Interface edits in a minibinder against a PadR family transcriptional regulator

The target is a bacterial PadR family transcriptional regulator with the sequence: MEGDLLKGHLDAIVLAALAGEAAHGYAVIEAIRRRSGGVFNLPEGTVYPALHRLEKAGAVNSDWTTAPSGRRRRVYTLTPQGRAALDRHRDVWRAFAEAVERVMADAGDGGGNGGGVADQPPPAAGAP

The starting 72-residue minibinder is: MSPLETIKIGFKRIKDPREFAAFAIETVAKHGDKMNEEEIEQVVSLLKEFGLGDEEFHEIADLLFEAWSKAQ

Computed backbone of the complex, before any changes:
């Protein structure tokens, strides 16, 4: 189910998770889950191949680090190429999402006004 | 026998989670050039079934995917 929702967007979502700071793979997974409100609860088997694909493409770098526990982990970092790819994807998506919202706004689902009274803007208070 | 089939047999026979993880990583290091993304996803699912703690599981995942990437 979440795979269908992510079609064509997985790589950009992974890049977006790295845009604020470098992160190990688990932090990327958790950031995506948290920032999506639980909609994208992605398995390691989806996220790690994306990180390696992006690294091969030059959009991400990684290095081994040691956690305070002594366990090793790879930390992934967004490259300038990856930032450019993310920014382009975000622009295209924003335009698409805005167009979809304009069409859907006429369906009545977004108009949860219980009173139905305020379609007319109020007069400006204190106008000269 | 495919590397994934080898790992699946190991999953059934190896009782210690860390011993299985080492076996899976070694198999992928030696033969991962014959494995695609879907097959690696299945190996990760087998590793997760052992119930290792999150930090240890993710170290193992990093090692597994590094081995696979280097084998490509």
């Amino acid at each position: 189910m979440e795979g269908d929702l992510l079609k064509g967007h997985l790589d950009a979502i992974v890049l977006a998770a790295l845009a604020g700071e470098a992160a190990h793979g688990y932090a990327v997974i958790e950031a995506i889950r948290r920032r999506s409100g639980g909609v994208f609860n992605l398995p390691e088997g989806t996220v790690y191949p994306a990180l390696h694909r992006l690294e091969k493409a030059g959009a991400v770098n990684s290095d081994w680090t040691t956690a305070p526990s002594g366990r090793r982990r790879r930390v992934y970092t967004l490259t300038p190429q990856g930032r450019a790819a993310l920014d382009r994807h975000r622009d295209v998506w924003r335009a698409f999402a805005e167009a979809v919202e304009r069409v859907m706004a006429d369906a009545g689902d977004g108009g949860g006004n219980g009173g139905g009274v305020a379609d007319q803007p109020p007069p400006a208070a204190g106008a000269p | 026998m495919s590397p994934l089939e080898t790992i699946k047999i190991g999953f059934k026979r190896i009782k210690d989670p860390r011993e299985f993880a080492a076996f899976a990583i070694e198999t992928v290091a030696k033969h991962g050039d014959k494995m695609n993304e879907e097959e690696i996803e299945q190996v990760v699912s087998l590793l997760k079934e052992f119930g290792l703690g999150d930090e240890e599981f993710h170290e193992i995942a990093d090692l597994l995917f590094e081995a696979w990437s280097k084998a490509q």

All structures and binding effects below are computed predictions, not laboratory measurements.

Round 1 makes Phe65His in binder helix 4, where the phenylalanine rests against target Tyr48, Pro49 and His52. In silico, this looks like a large downgrade, and the start remains the working design. Histidine keeps Tyr48 and Pro49 but loses His52, and its polar ring probably suits this largely nonpolar patch poorly.

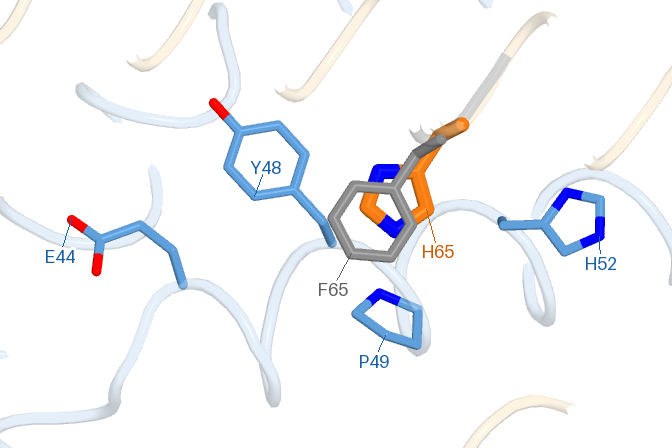
Phe65His is shown with target Glu44, Tyr48, Pro49 and His52, with the old side chain gray, the new one orange and target residues blue. Only one of the repeated predictions is pictured each time, with dashes for its possible hydrogen bonds; the text counts only contacts that most of the models share.

Round 2 tests Phe57Ile in helix 4, replacing a ring that lies against target Glu44. Predicted affinity is compromised, and the edit is dropped. Isoleucine finds no steady contact, perhaps for lack of reach, and binder Glu37 parts from target Pro49 and Arg53, suggesting a wider shift.

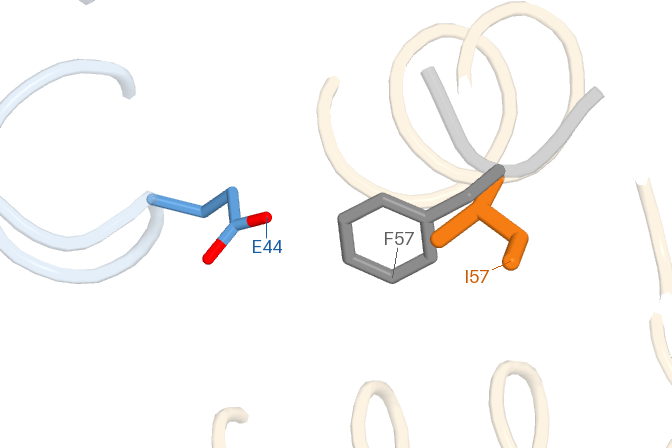
Phe57Ile is shown with target Glu44.

Round 3 combines Glu55Ser+His58Tyr in helix 4. Glu55 hydrogen-bonds to target Ser69, while His58 contacts target Tyr26, Glu44 and Tyr48. With these edits, modelled binding appears diminished, and neither is kept. Serine loses the Ser69 bond, and tyrosine preserves a hydrogen bond to Glu44 but leaves Tyr48. Either loss could be responsible.

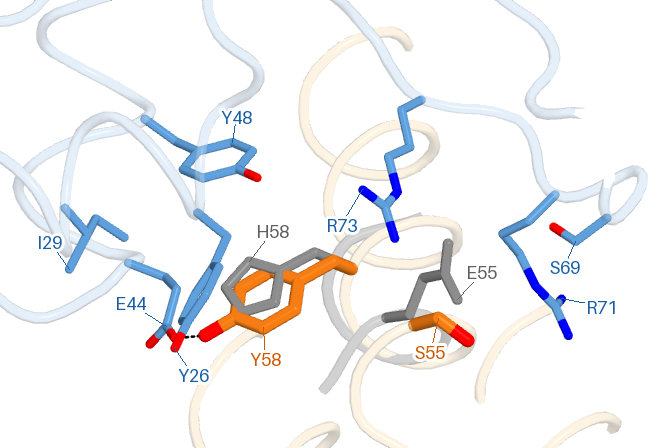
Glu55Ser+His58Tyr is shown with target Tyr26, Glu44, Tyr48 and Ser69.

Round 4 makes Glu41Gly in helix 3, removing a side chain that sits against target Gly45. As far as predicted binding goes, the edit is beneficial, and it enters the working design. Glycine only grazes target Gly45 and Pro49. It may relieve crowding, or repulsion from the nearby target Glu44.

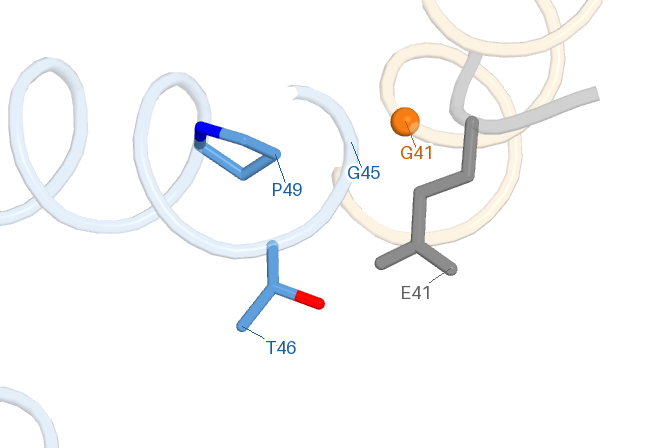
Glu41Gly is shown with target Gly45, Thr46 and Pro49.

Round 5 tests Glu55Lys, reversing the charge of a residue that bonds to target Ser69 and leans on target Arg71. Computed affinity goes down, so Glu55 stays. Lysine loses the hydrogen bond and scarcely reaches Arg71, plausibly because the positive charges repel.

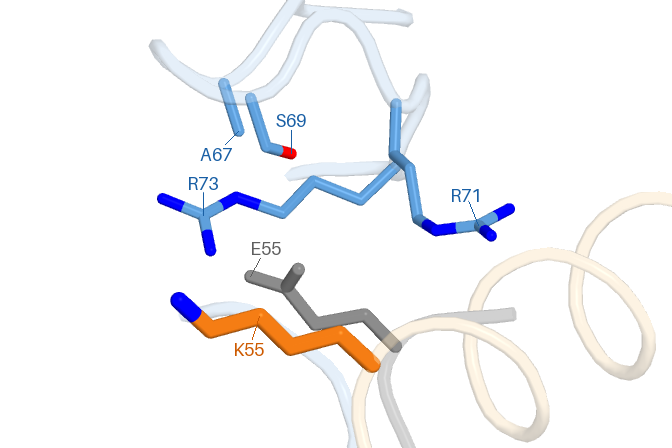
Glu55Lys is shown with target Ser69, Arg71 and Arg73.

Round 6 pairs Glu37Gln+Glu59Tyr. Glu37 in helix 3 touches target Pro49 and forms a salt bridge with Arg53, while Glu59 in helix 4 bridges to target Arg71 and Arg72. Checked computationally, the pair looks like a downgrade and is discarded. Glutamine retains Pro49, and tyrosine meets target Trp64 and Arg72. The lost salt bridges, including one from binder Glu56 to Arg71, are the likely cost, though the edits' shares are unknown.

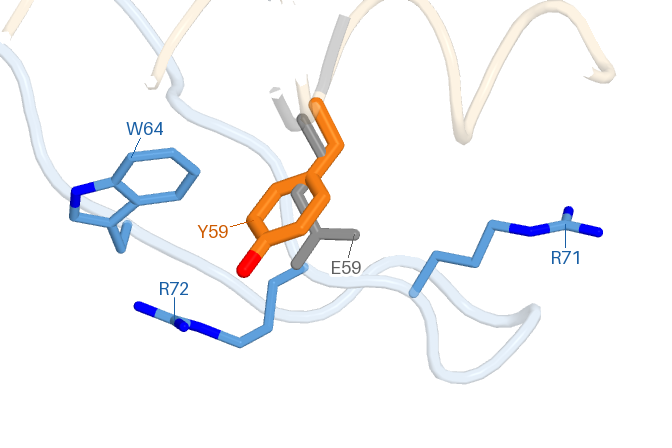
Glu59Tyr is shown with target Trp64, Arg71 and Arg72.

Round 7 makes Gly41Lys where the glycine lightly brushes target Gly45 and Pro49. Expected affinity is reduced, and glycine is retained. Lysine presses against Gly45 as glutamate does in the starting design. Since both charges fare worse than glycine, bulk seems the likelier problem.

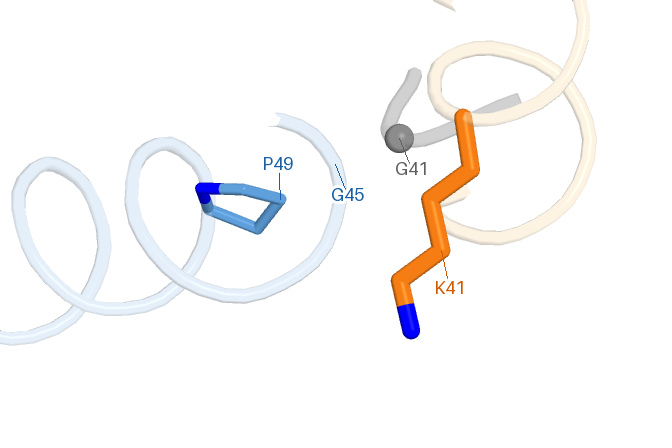
Gly41Lys is shown with target Gly45 and Pro49.

Round 8 introduces Glu59Arg+Leu63Ile in helix 4, where Glu59 pairs with target Arg71 and Arg72 and Leu63 contacts target Trp64. In their presence, predicted binding appears greatly diminished, and both are dropped. Isoleucine still meets Trp64, whereas arginine loses the salt bridges and only skims Trp64 and Arg72. Charge repulsion is a likely cause, although Leu63Ile may contribute.

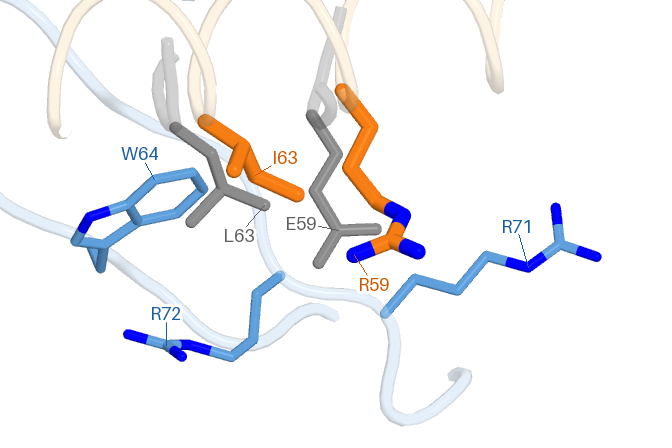
Glu59Arg+Leu63Ile is shown with target Trp64, Arg71 and Arg72.

Round 9 tests Glu66Trp in helix 4, where the glutamate hydrogen-bonds to target Trp64 and pairs with target Arg74. For modelled binding, the edit is about neutral and is not adopted. Tryptophan lies against both residues, and binder Leu63 reaches target Arg72, so added packing may offset the lost polar bonds.

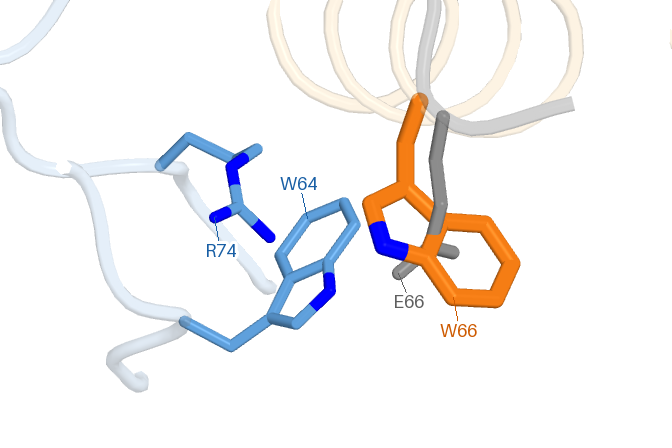
Glu66Trp is shown with target Trp64 and Arg74.

Round 10 combines Phe57Tyr+Asp62His in helix 4. Phe57 touches target Glu44, while Asp62 sits against target Trp64 and Arg74, hydrogen-bonding to the Arg74 backbone and to Tyr76. Computed affinity falls sharply, and the working design stands. The binder cannot be placed reliably, so its new contacts are unknown. Disruption of the aspartate's bonds is plausible, but neither edit is tested alone.

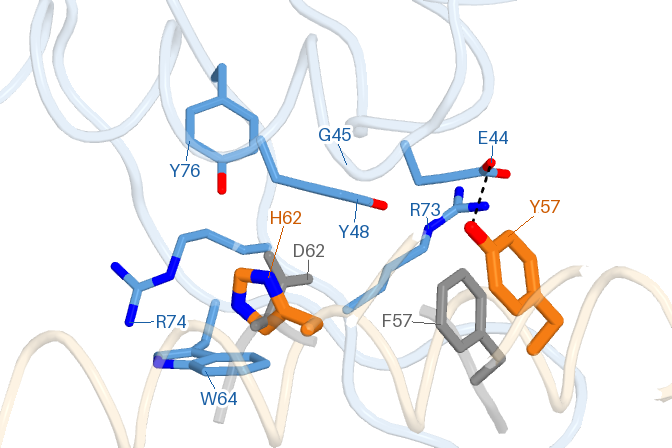
Phe57Tyr+Asp62His is shown with target Glu44, Trp64, Arg74 and Tyr76.

Round 11 makes Gly41Leu+Glu56Asp. Gly41 lies just within reach of target Gly45 and Pro49, and Glu56 in helix 4 forms a salt bridge with target Arg71. In silico, this looks like a major downgrade and is set aside. The model gives no dependable arrangement of the complex. Crowding by leucine, the shorter reach of aspartate, or both could be responsible.

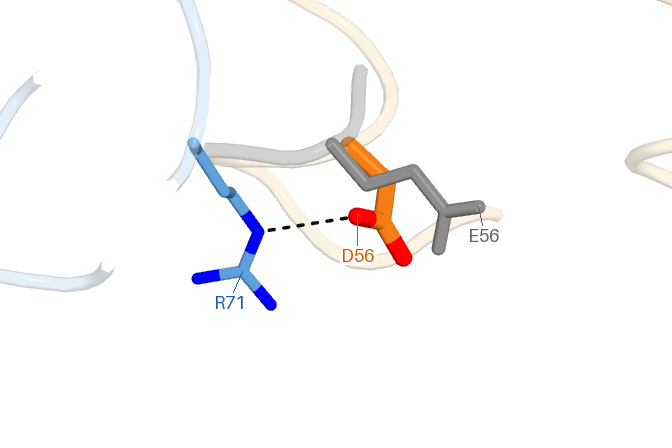
Glu56Asp is shown with target Arg71.

Round 12 tests Glu59Asp, shortening the acid that engages target Arg71 and Arg72. Predicted affinity is severely compromised, so glutamate stays. Aspartate holds only Arg71, and binder Glu55 trades its bond to target Ser69 for a salt bridge with Arg71. Because the charge is unchanged, the length needed to reach Arg72 appears important.

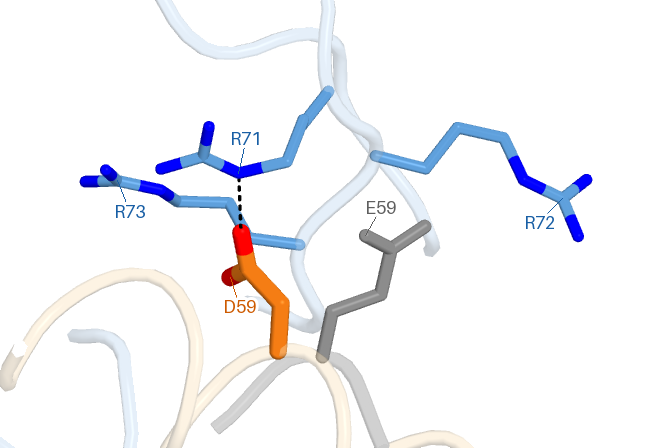
Glu59Asp is shown with target Arg71, Arg72 and Arg73.

Round 13 pairs Glu55Tyr+His58Trp. Glu55 contacts target Ser69 and Arg71, and His58 contacts target Tyr26, Glu44 and Tyr48. With both present, modelled binding appears much weaker, and neither is kept. Tyrosine moves to target Arg73, tryptophan adds target Ile29, and binder Asp62 exchanges its bond to target Tyr76 for one to Tyr48. The larger rings may push helix 4 away from its polar partners.

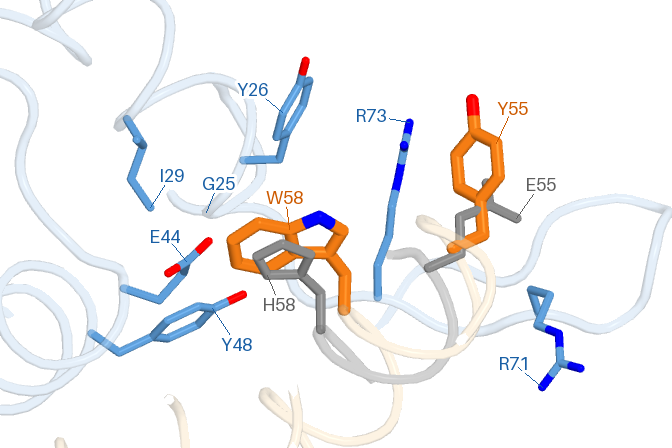
Glu55Tyr+His58Trp is shown with target Tyr26, Ile29, Glu44, Tyr48, Arg71 and Arg73.

Round 14 makes Glu56Trp at a residue that both touches target Arg71 and pairs with its charge. In terms of predicted binding, the edit is detrimental and is dropped. Tryptophan still lies against Arg71, but packing apparently cannot replace the salt bridge here.

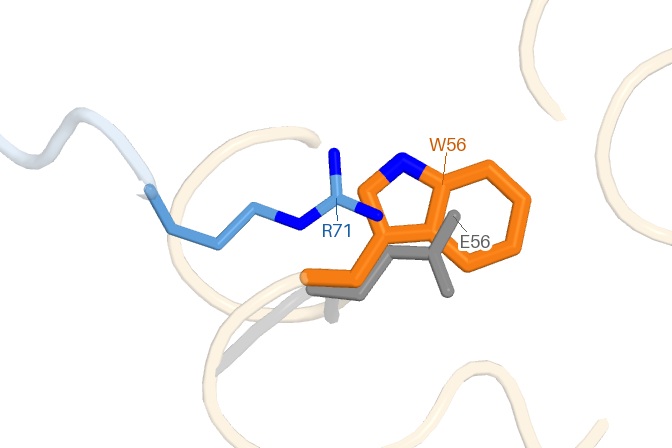
Glu56Trp is shown with target Arg71.

Round 15 introduces Ser45Asn+Asp54Val. Ser45 in helix 3 hardly reaches target Gly45, and Asp54 in helix 4 only grazes target Tyr26. Computed affinity goes up, and both edits join the working design. Asparagine hydrogen-bonds to the Gly45 backbone, while valine sets a nonpolar surface against the Tyr26 ring. Either contact, or both, may account for the gain.

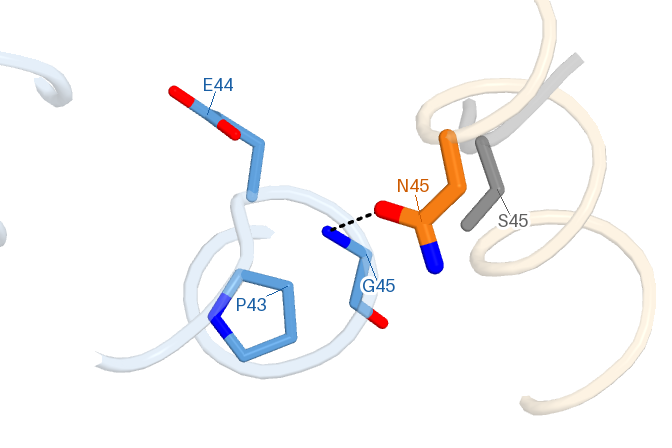
Ser45Asn is shown with target Pro43, Glu44 and Gly45.

Round 16 tests Phe65Met, replacing the ring that faces target Tyr48, Pro49 and His52. Checked computationally, it looks like an upgrade and is carried forward. Methionine keeps those partners, and binder Ser69 gains a hydrogen bond to target His52. A flexible nonpolar chain may let this end of the helix settle better.

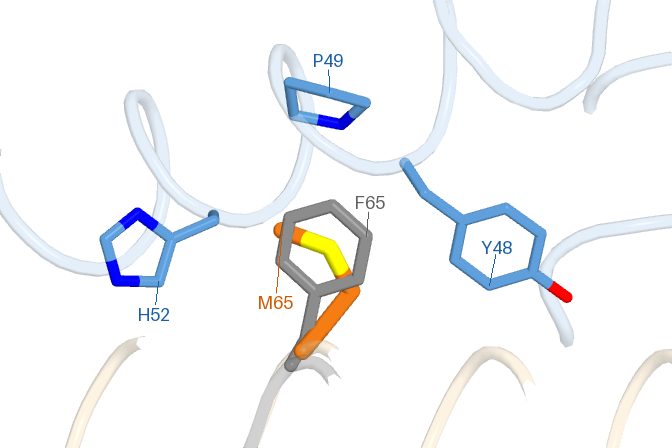
Phe65Met is shown with target Tyr48, Pro49 and His52.

Round 17 makes Met65Ala, trimming the side chain on that same target patch. Expected affinity is essentially unaltered, and methionine stays. Alanine touches target Tyr48 and His52, while binder Ile40 takes over target Pro49 and other contacts come and go. This rearrangement may compensate, suggesting that bulk is not essential here.

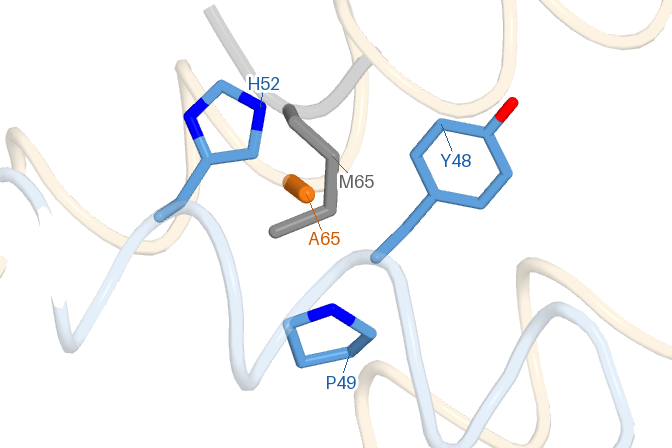
Met65Ala is shown with target Tyr48, Pro49 and His52.

Round 18 tests Glu37Asp at the residue that touches target Pro49 and pairs with target Arg53. With aspartate present, modelled binding appears unaffected, and the working design is unchanged. The salt bridge survives, and a new contact from binder Ile40 may make up for the acid leaving Pro49.

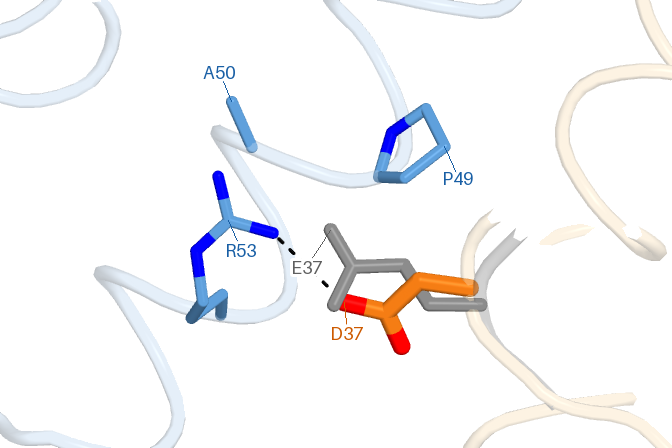
Glu37Asp is shown with target Pro49, Ala50 and Arg53.

Round 19 makes Glu37Tyr, replacing the same acid beside target Pro49 and Arg53. As far as predicted binding goes, the edit is roughly neutral and is not kept. Tyrosine lies against target Pro49, His52 and Arg53 and hydrogen-bonds to His52, which may balance the lost salt bridge.

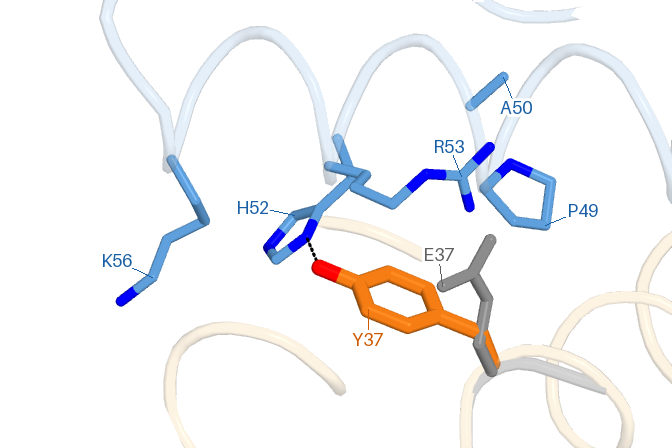
Glu37Tyr is shown with target Pro49, His52 and Arg53.

The best design overall carries Glu41Gly+Ser45Asn+Asp54Val+Phe65Met. It is predicted to bind far better than the start, with a confidently modelled interface. Its sequence is: MSPLETIKIGFKRIKDPREFAAFAIETVAKHGDKMNEEEIGQVVNLLKEFGLGVEEFHEIADLLMEAWSKAQ

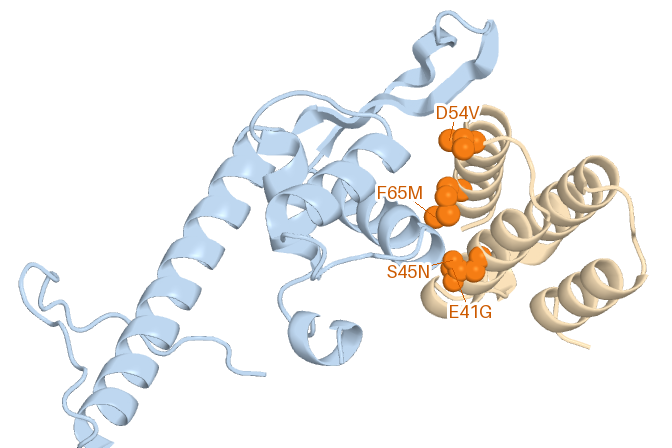
The final complex is shown with the target pale blue, the binder pale orange and the side chains that differ from the start as orange spheres.

The predictions favor an acidic helix 4 facing the target's arginine-rich strand. Binder position 59 needs glutamate's length to engage target Arg71 and Arg72, and glutamates at 55 and 56 serve target Ser69 and Arg71. Binder Phe57 is preferred over isoleucine. His58 and Asp62 also seem worth keeping, though the evidence for them comes only from paired edits.

Elsewhere on the binder, the predictions favor glycine at 41, facing target Gly45, and methionine or alanine at 65, against target Tyr48 and His52. They also favor the combination of a backbone-bonding Asn45 with a nonpolar Val54 on target Tyr26. Binder positions 37 and 66 are more tolerant, accepting aromatic packing in place of a salt bridge. The changes to avoid are long side chains at 41, a polar ring at 65, a shorter acid at 59, and positive or aromatic replacements for the glutamates that face target Arg71 and Arg72.